# Side-chain replacements in a minibinder against an EndoU domain

The binder covers a surface of strands and loops on an EndoU domain-containing protein from Bacillota. Arginines and lysines dominate this patch, with some aromatic and aliphatic side chains among them.

Target sequence: MLEQLEHTESFRENTVKHIFEGEVRRRQAKGYHYVNIEGTAGEAIPDTRVDLGNGVYEVDVKVNGVIKHAKSTIFPDTMSPQEVVDVINEAYNNREYIEGTRNTYSGTAKNGIKIDMFLDKNGKIISAFPSQNQ

Starting minibinder, 70 residues: DFRRRFGESMIDPDAEEPVKAFVEAAAKAGVTDEQLEAMDGGQLLALMAEAKDRGLLSSADYHDLKANFI

Predicted complex (target, then binder):
């Protein structure tokens, strides 16, 4: 499923895993911004959910049983994984630099979801996730 | 040892400078490398925020370090 995602040419090679499955590095859970895939290492803790608008919510998560020390903002469960990639690309194409950061940008998808992203030196997406301010 | 291992764990491949700044800020705050190695993510975040509030770590470096947890 995730290997069949299209339009990922602006993503770094690990970015799909980071967003859709999460990862653990040095005992820290990272990523996991879409929960509607069975069998991933990521797990949302349902009673911690707070809705942010536009179908976006934030929630506490684990990855491989490791607690993430920041809440994840989650793309709406009604979107398919391919729709998530497509809205990330929409936000990427109209992105604006966030002053005071090294590499943070923000854009808005056609469906109104505001998306924050980190870019590497070559302009590739390291991570992308719904903004907390919807 | 902490600088190298934590640097390797950063999701941003270009984050060497923020990691260096954090290690230097921690040293000014009296935190040893051994203490840093023992900290979990929550403790590291709390130290980063304290270092920023005390002026030991710039807001930009704090932002870049915090991004590693997202």
């Amino acid at each position: 499923m995730l290997e069949q995602l299209e339009h990922t040419e602006s993503f770094r090679e690990n970015t799909v895993k980071h967003i859709f499955e999460g990862e653990v590095r040095r005992r820290q859970a990272k990523g996991y911004h879409y929960v509607n895939i069975e069998g991933t290492a990521g797990e949302a803790i349902p009673d911690t959910r707070v809705d942010l608008g536009n179908g976006v919510y934030e929630v506490d998560v684990k990855v491989n049983g490791v607690i993430k020390h920041a809440k994840s903002t989650i793309f709406p469960d009604t979107m398919s994984p391919q729709e998530v990639v497509d809205v990330i690309n929409e936000a990427y194409n109209n992105r604006e630099y966030i002053e005071g950061t090294r590499n943070t940008y923000s854009g808005t998808a056609k469906n109104g979801i505001k998306i924050d992203m980190f870019l590497d030196k070559n302009g590739k997406i390291i991570s992308a996730f719904p903004s907390q301010n919807q | 040892d902490f600088r190298r291992r934590f640097g390797e764990s950063m999701i941003d491949p270009d984050a060497e400078e923020p990691v260096k700044a954090f290690v230097e800020a921690a040293a000014k705050a009296g935190v040893t490398d051994e203490q840093l190695e023992a900290m979990d993510g929550g403790q590291l975040l709390a130290l980063m925020a304290e270092a920023k509030d005390r002026g030991l770590l710039s807001s930009a470096d704090y932002h870049d370090l915090k991004a590693n947890f997202i």

All structures and binding outcomes here come from computational prediction, and none from experiment.

In the starting design, the binder's first helix lies against target R25 and R26. The following loop, M10 to D14, runs across target I126 toward K121. Binder E37 forms a salt bridge with target R26, helix 4 meets target H69, and helix 5 stretches from target R102 to Q28 and K30. Each variant makes one replacement in the running best, which at first is the starting design.

## D14K

Replacing the binder's loop residue D14 with lysine is predicted to weaken binding greatly. The aspartate rests against target K121 and hydrogen bonds to its backbone, while its own backbone bonds to target R102. Lysine finds no lasting partner. A positive charge is probably unwelcome between these basic residues, and the running best keeps D14.

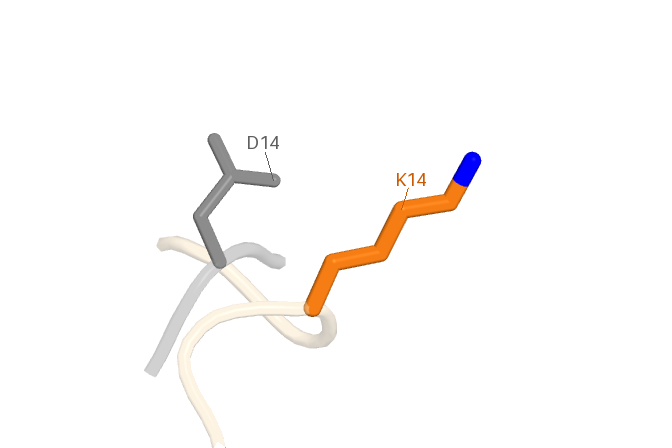
D14K, with the old binder laid onto the new pose, the old side chain gray and the new one orange; target residues, blue in close-ups, are too distant to be drawn. Here and below, any dashes link polar atoms that lie close in one sampled model; some don't hold up in repeat predictions, and the text doesn't count them.

## I70L

With leucine in place of the binder's C-terminal I70, the variant ranks about level with the running best. Isoleucine touches target F118 and F129 and shares a backbone hydrogen bond with G31. Leucine keeps F129, and its backbone bonds to target H33 and K68 instead. This looks like an even trade, and I70 stays.

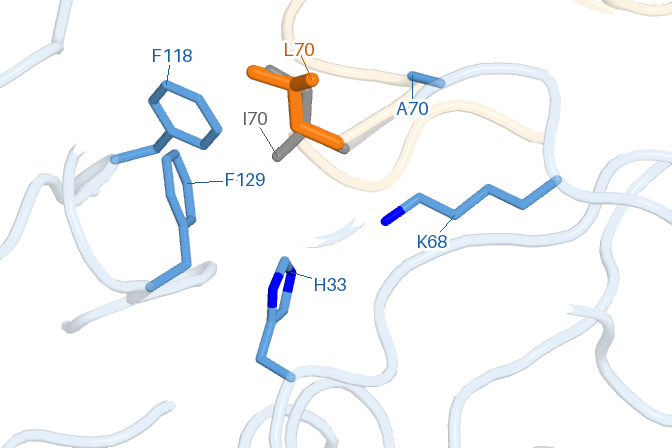
I70L beside target H33, K68, F118 and F129.

## I11L

I11L, in the binder's loop, leaves predicted binding essentially unchanged. Both isomers contact target H18 and K30, but leucine misses I126. Nearby, binder P13 also loses target I126, and binder D14 loses its bond to the target K121 backbone. The site appears to tolerate a different shape of equal bulk, though the replacement is not carried forward.

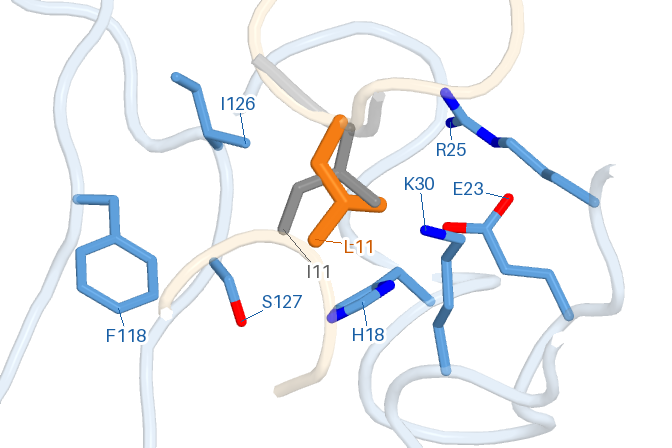
I11L among target residues including H18, K30 and I126.

## F6I

Isoleucine at F6, in the binder's first helix, underperforms in silico. The phenylalanine lies against target R26, whereas isoleucine makes no consistent contact. The binder shifts, its F2, S9 and M10 lose their hold on target R25 and R26, and its R4 ends up near the like charge of R26. A flat ring plausibly suits that arginine better than a branched side chain does.

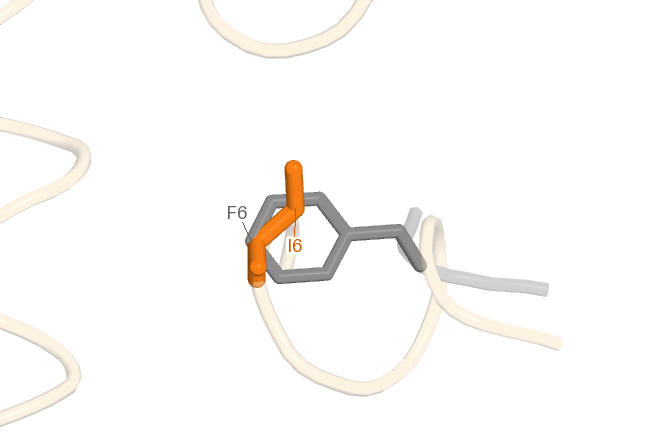
F6I with the old binder superimposed on the new pose and no target residue near enough to draw.

## D64Y

The variant with tyrosine for D64, in the binder's helix 5, is neither superior nor inferior by the score. It gives up a salt bridge to target R102 and rests against R102 and N103. Binder P18 also reaches R102, while P13, D14 and H63 lose contacts. The new packing may offset those losses, and the running best is unchanged.

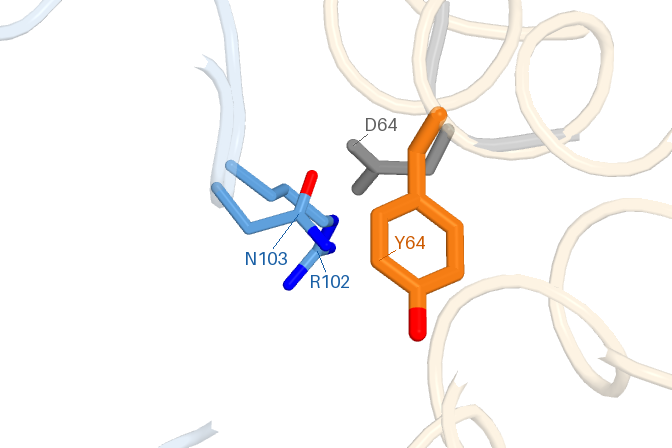
D64Y next to target R102 and N103.

## P13E

Glutamate in place of the binder's loop residue P13 ranks far lower. Proline sits against target R12 and I126, but glutamate settles on neither, despite the arginine's opposite charge. Binder D14 also lets go of target K121. The likely explanation is that proline both supplies nonpolar contact and holds the loop in shape for its neighbor.

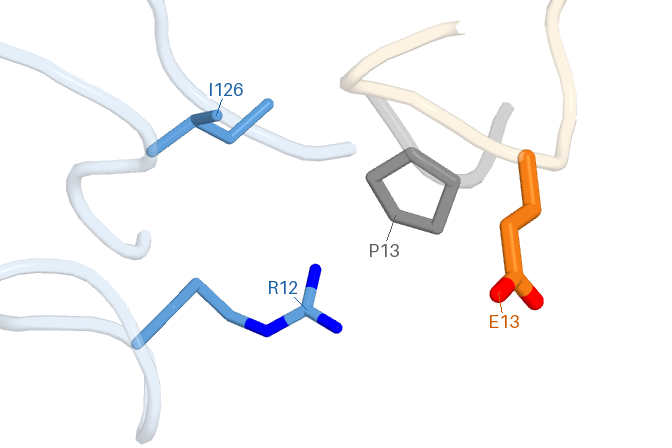
P13E with target R12 and I126.

## P13W

Tryptophan at the same binder position, P13W, is predicted to bind far worse. Where proline fits against target R12 and I126, this variant yields no reliable binding arrangement, so its contacts cannot be interpreted. Together with P13E, it suggests that proline's compact, constrained ring matters more than hydrophobicity alone.

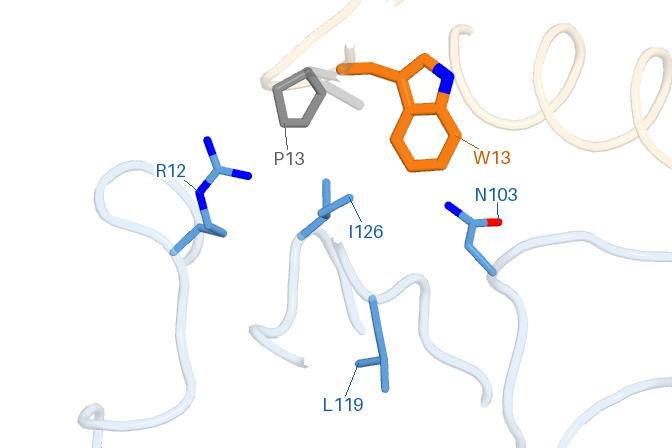
P13W with target R12, N103, L119 and I126.

## F6P

F6P puts proline into the binder's first helix and underperforms badly in silico. The aromatic ring that meets target R26 is gone, and the binder can no longer be placed with confidence. Proline also lacks the amide hydrogen needed for helical hydrogen bonding, so distortion of the helix may add to the damage.

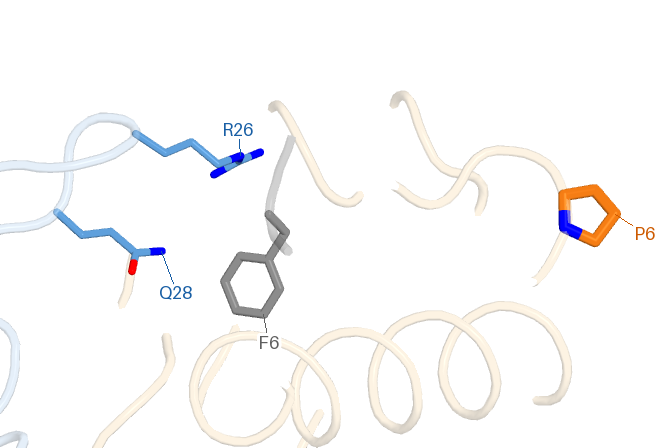
F6P laid onto the earlier design's pose, near target R26 and Q28.

## I11V

Shortening the binder's loop residue I11 to valine gives a variant that is inferior by the score. Valine touches the same target residues, H18, K30 and I126, so the contacts do not explain the drop. Since leucine is tolerated here, one possibility is that the smaller valine fills the space less completely.

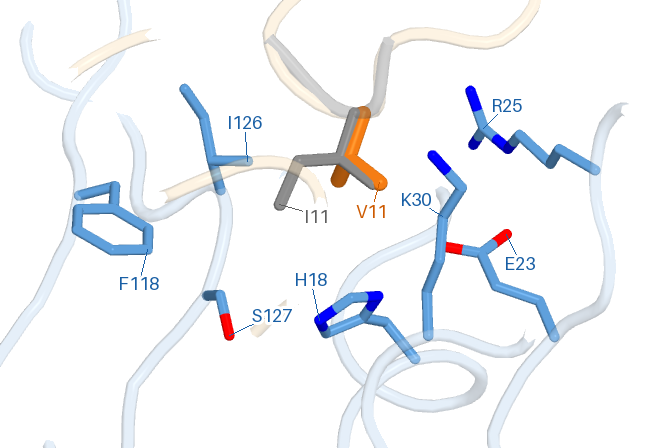
I11V surrounded by target residues including H18, K30 and I126.

## D64N

Asparagine at D64 in the binder's helix 5 outperforms the running best in silico. The salt bridge to target R102 disappears, but the side chain still lies against that arginine and now hydrogen bonds to target N103. Binder P13, P18 and A60 gain contacts with target D120, R102 and T101, respectively.

An amide can donate as well as accept hydrogen bonds, which suits another asparagine. Tyrosine makes no such bond and only breaks even, so the link to N103 may be the difference. D64N is carried forward in the new running best.

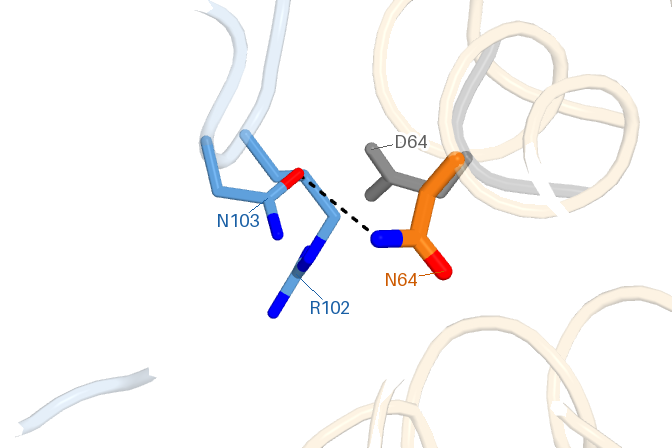
D64N alongside target R102 and N103.

## N68Y

One turn further along the binder's helix 5, N68Y is predicted to weaken binding sharply relative to the new running best. Asparagine hydrogen bonds to target K30 through both side chain and backbone, and tyrosine retains only the backbone bond. Its long, rigid side chain probably cannot put an oxygen where the lysine can use it.

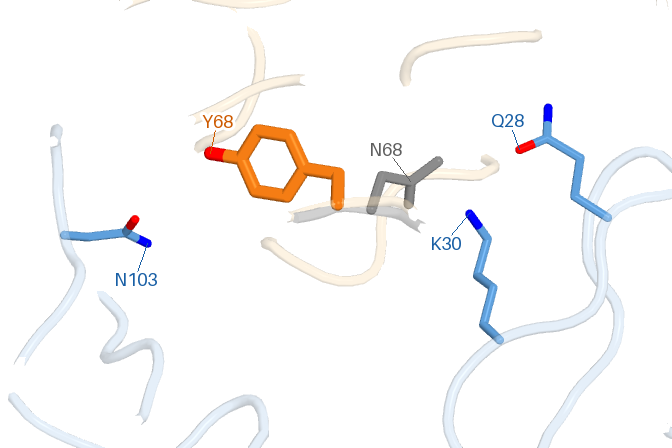
N68Y with target Q28, K30 and N103.

## R5W

Replacing R5 in the binder's first helix with tryptophan makes the design far inferior by the score. Arginine only grazes target R26, while tryptophan contacts target Q28 and H69 in a shifted pose. New contacts appear at target A70 and G100, but binder F2, F6 and S9 lose their packing against target R25 and R26. The large ring seems to gain its foothold at the expense of the rest of the helix.

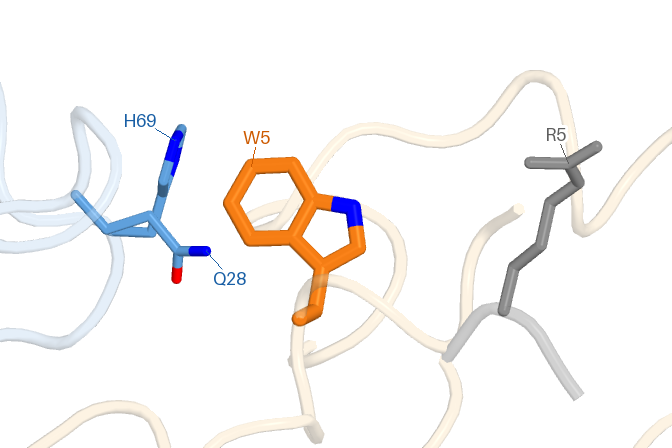
R5W near target Q28 and H69, with the old binder laid onto the new pose.

## D12E

D12E lengthens an acidic side chain in the binder's loop and ranks much lower. Glutamate preserves the hydrogen bond to target N103 but loses aspartate's contact with I126. Binder D14 and N64 lose their bonds to target K121 and N103, respectively, although binder N68 gains one to target Q28. With charge unchanged, the extra methylene presumably upsets a closely fitted polar network.

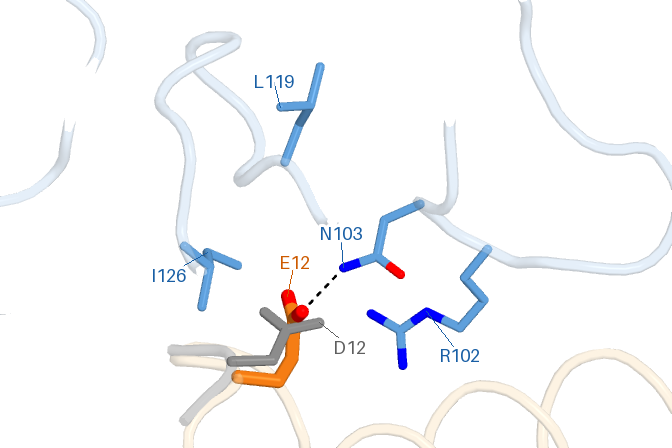
D12E beside target R102, N103, L119 and I126.

## F6Y

With tyrosine at F6 in its first helix, the binder is predicted to bind about as well as the running best. The ring still lies against target R26, and it adds packing and a hydrogen bond with target Q28. These additions bring no clear benefit, which suggests that the ring shared by both residues does the useful work. F6 is retained.

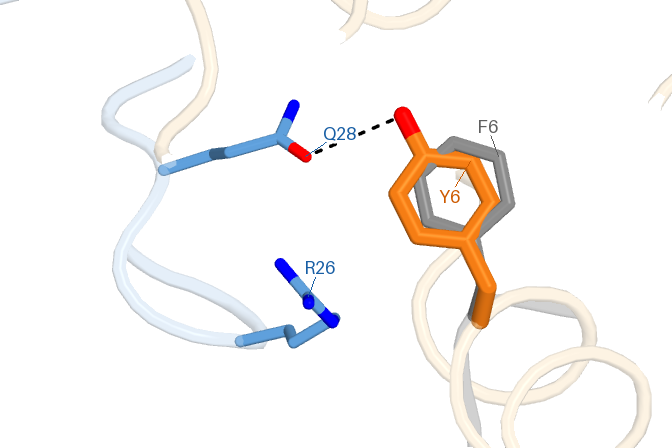
F6Y with target R26 and Q28.

## F69Q

Glutamine for F69, at the end of the binder's helix 5, performs on a par with the running best in silico. Packing against target Q28 becomes a hydrogen bond to it. Target K30 gains a bond to the binder's S9 backbone but loses the one to the N68 side chain. Either kind of contact with Q28 apparently serves, and F69 stays.

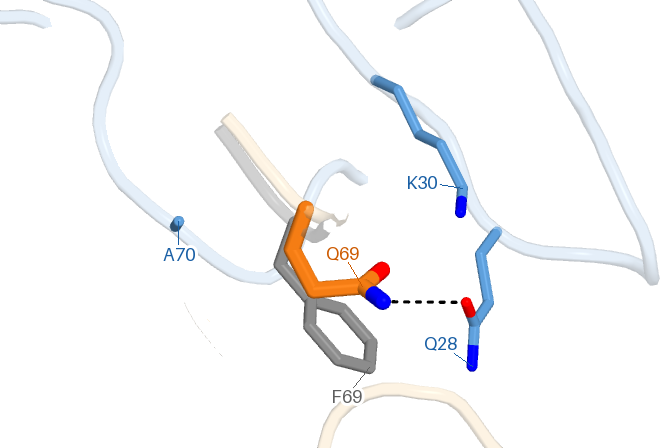
F69Q near target Q28, K30 and A70.

## F6I in the D64N background

F6I, now made in the binder carrying N64, ranks far below the running best. The contact with target R26 again vanishes and the pose moves, stripping contacts from binder F2, S9 and M10. Binder E8 forms salt bridges with target R25 and R26, while binder R4 brings a positive charge close to R26. The new ion pairs seem a poor substitute for the original seating of the helix.

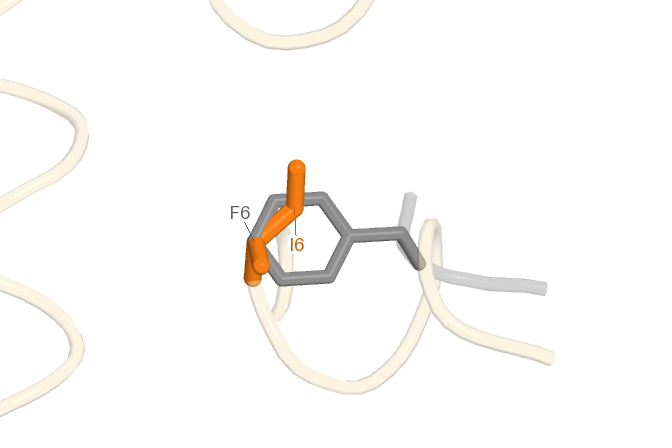
F6I with the old binder overlaid on the new pose; no target residue lies close enough to appear.

## F6M

Methionine at the binder's F6 is predicted to bind much worse. It only brushes target R26, where phenylalanine packs, and the backbone of binder E37 loses its hydrogen bond to target R27. A flexible hydrophobic chain apparently cannot stand in for a ring, consistent with tyrosine being the only tolerated replacement tried here.

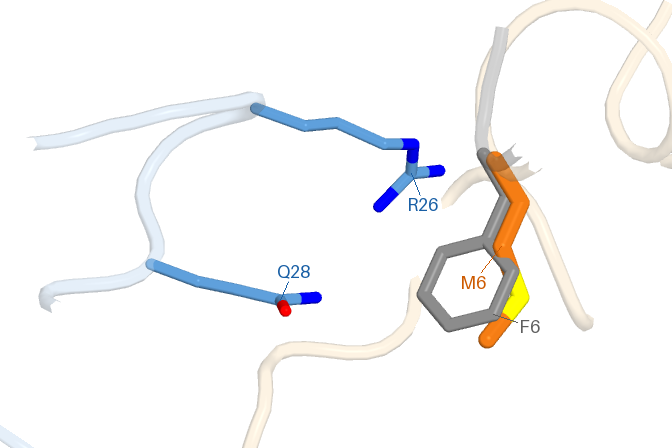
F6M next to target R26 and Q28.

## N68D

Aspartate in place of N68, in the binder's helix 5, is predicted to strengthen binding. Asparagine's hydrogen bonds to target K30 give way to packing and a salt bridge, and the backbone of binder S9 gains a bond to the same lysine. Unlike tyrosine, aspartate keeps nearly the same size while adding a complementary charge, which probably explains the gain. N68D joins the running best.

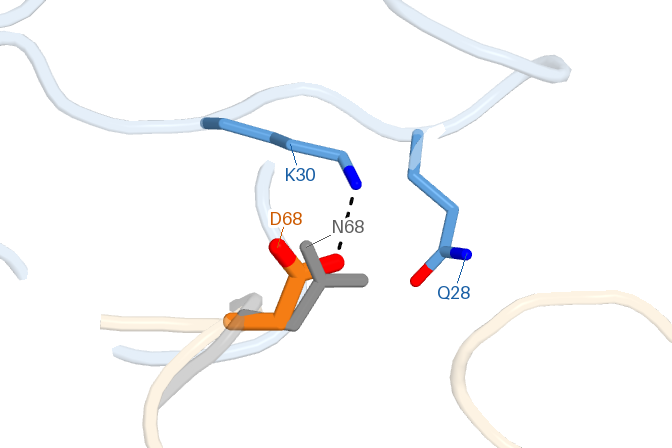
N68D with target Q28 and K30.

## The design with D64N and N68D

The best design overall carries D64N and N68D. It ranks far higher than the starting design, and its interface is predicted with confidence.

Final sequence: DFRRRFGESMIDPDAEEPVKAFVEAAAKAGVTDEQLEAMDGGQLLALMAEAKDRGLLSSADYHNLKADFI

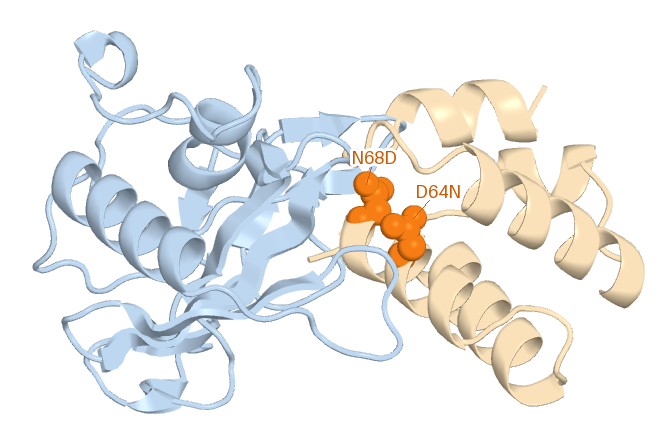
The whole final complex, with the target pale blue, the binder pale orange and the side chains from D64N and N68D as orange spheres.

## What the predictions favor on this target

On the binder's helix 5, the predictions favor short polar side chains matched to particular partners: asparagine at 64 for target N103 and R102, and aspartate at 68 for target K30. Although the surface is basic, one improvement removes a negative charge and the other adds one, so placement seems to count for more than net charge.

Binder position 6 favors an aromatic ring, phenylalanine or tyrosine, against target R26. The binder's loop fares best with isoleucine or leucine at 11, aspartate at 12, proline at 13 and aspartate at 14, spanning target H18, N103, I126 and K121. Binder positions 69 and 70 look more forgiving, accepting glutamine and leucine, respectively.

In the binder, the predictions argue against nonaromatic residues at 6, large rings at 5 or 68, a smaller side chain at 11, a longer one at 12, loss of the proline at 13 and a positive charge at 14. New contacts deserve suspicion when they pull the first helix out of its original seat on target R25 and R26.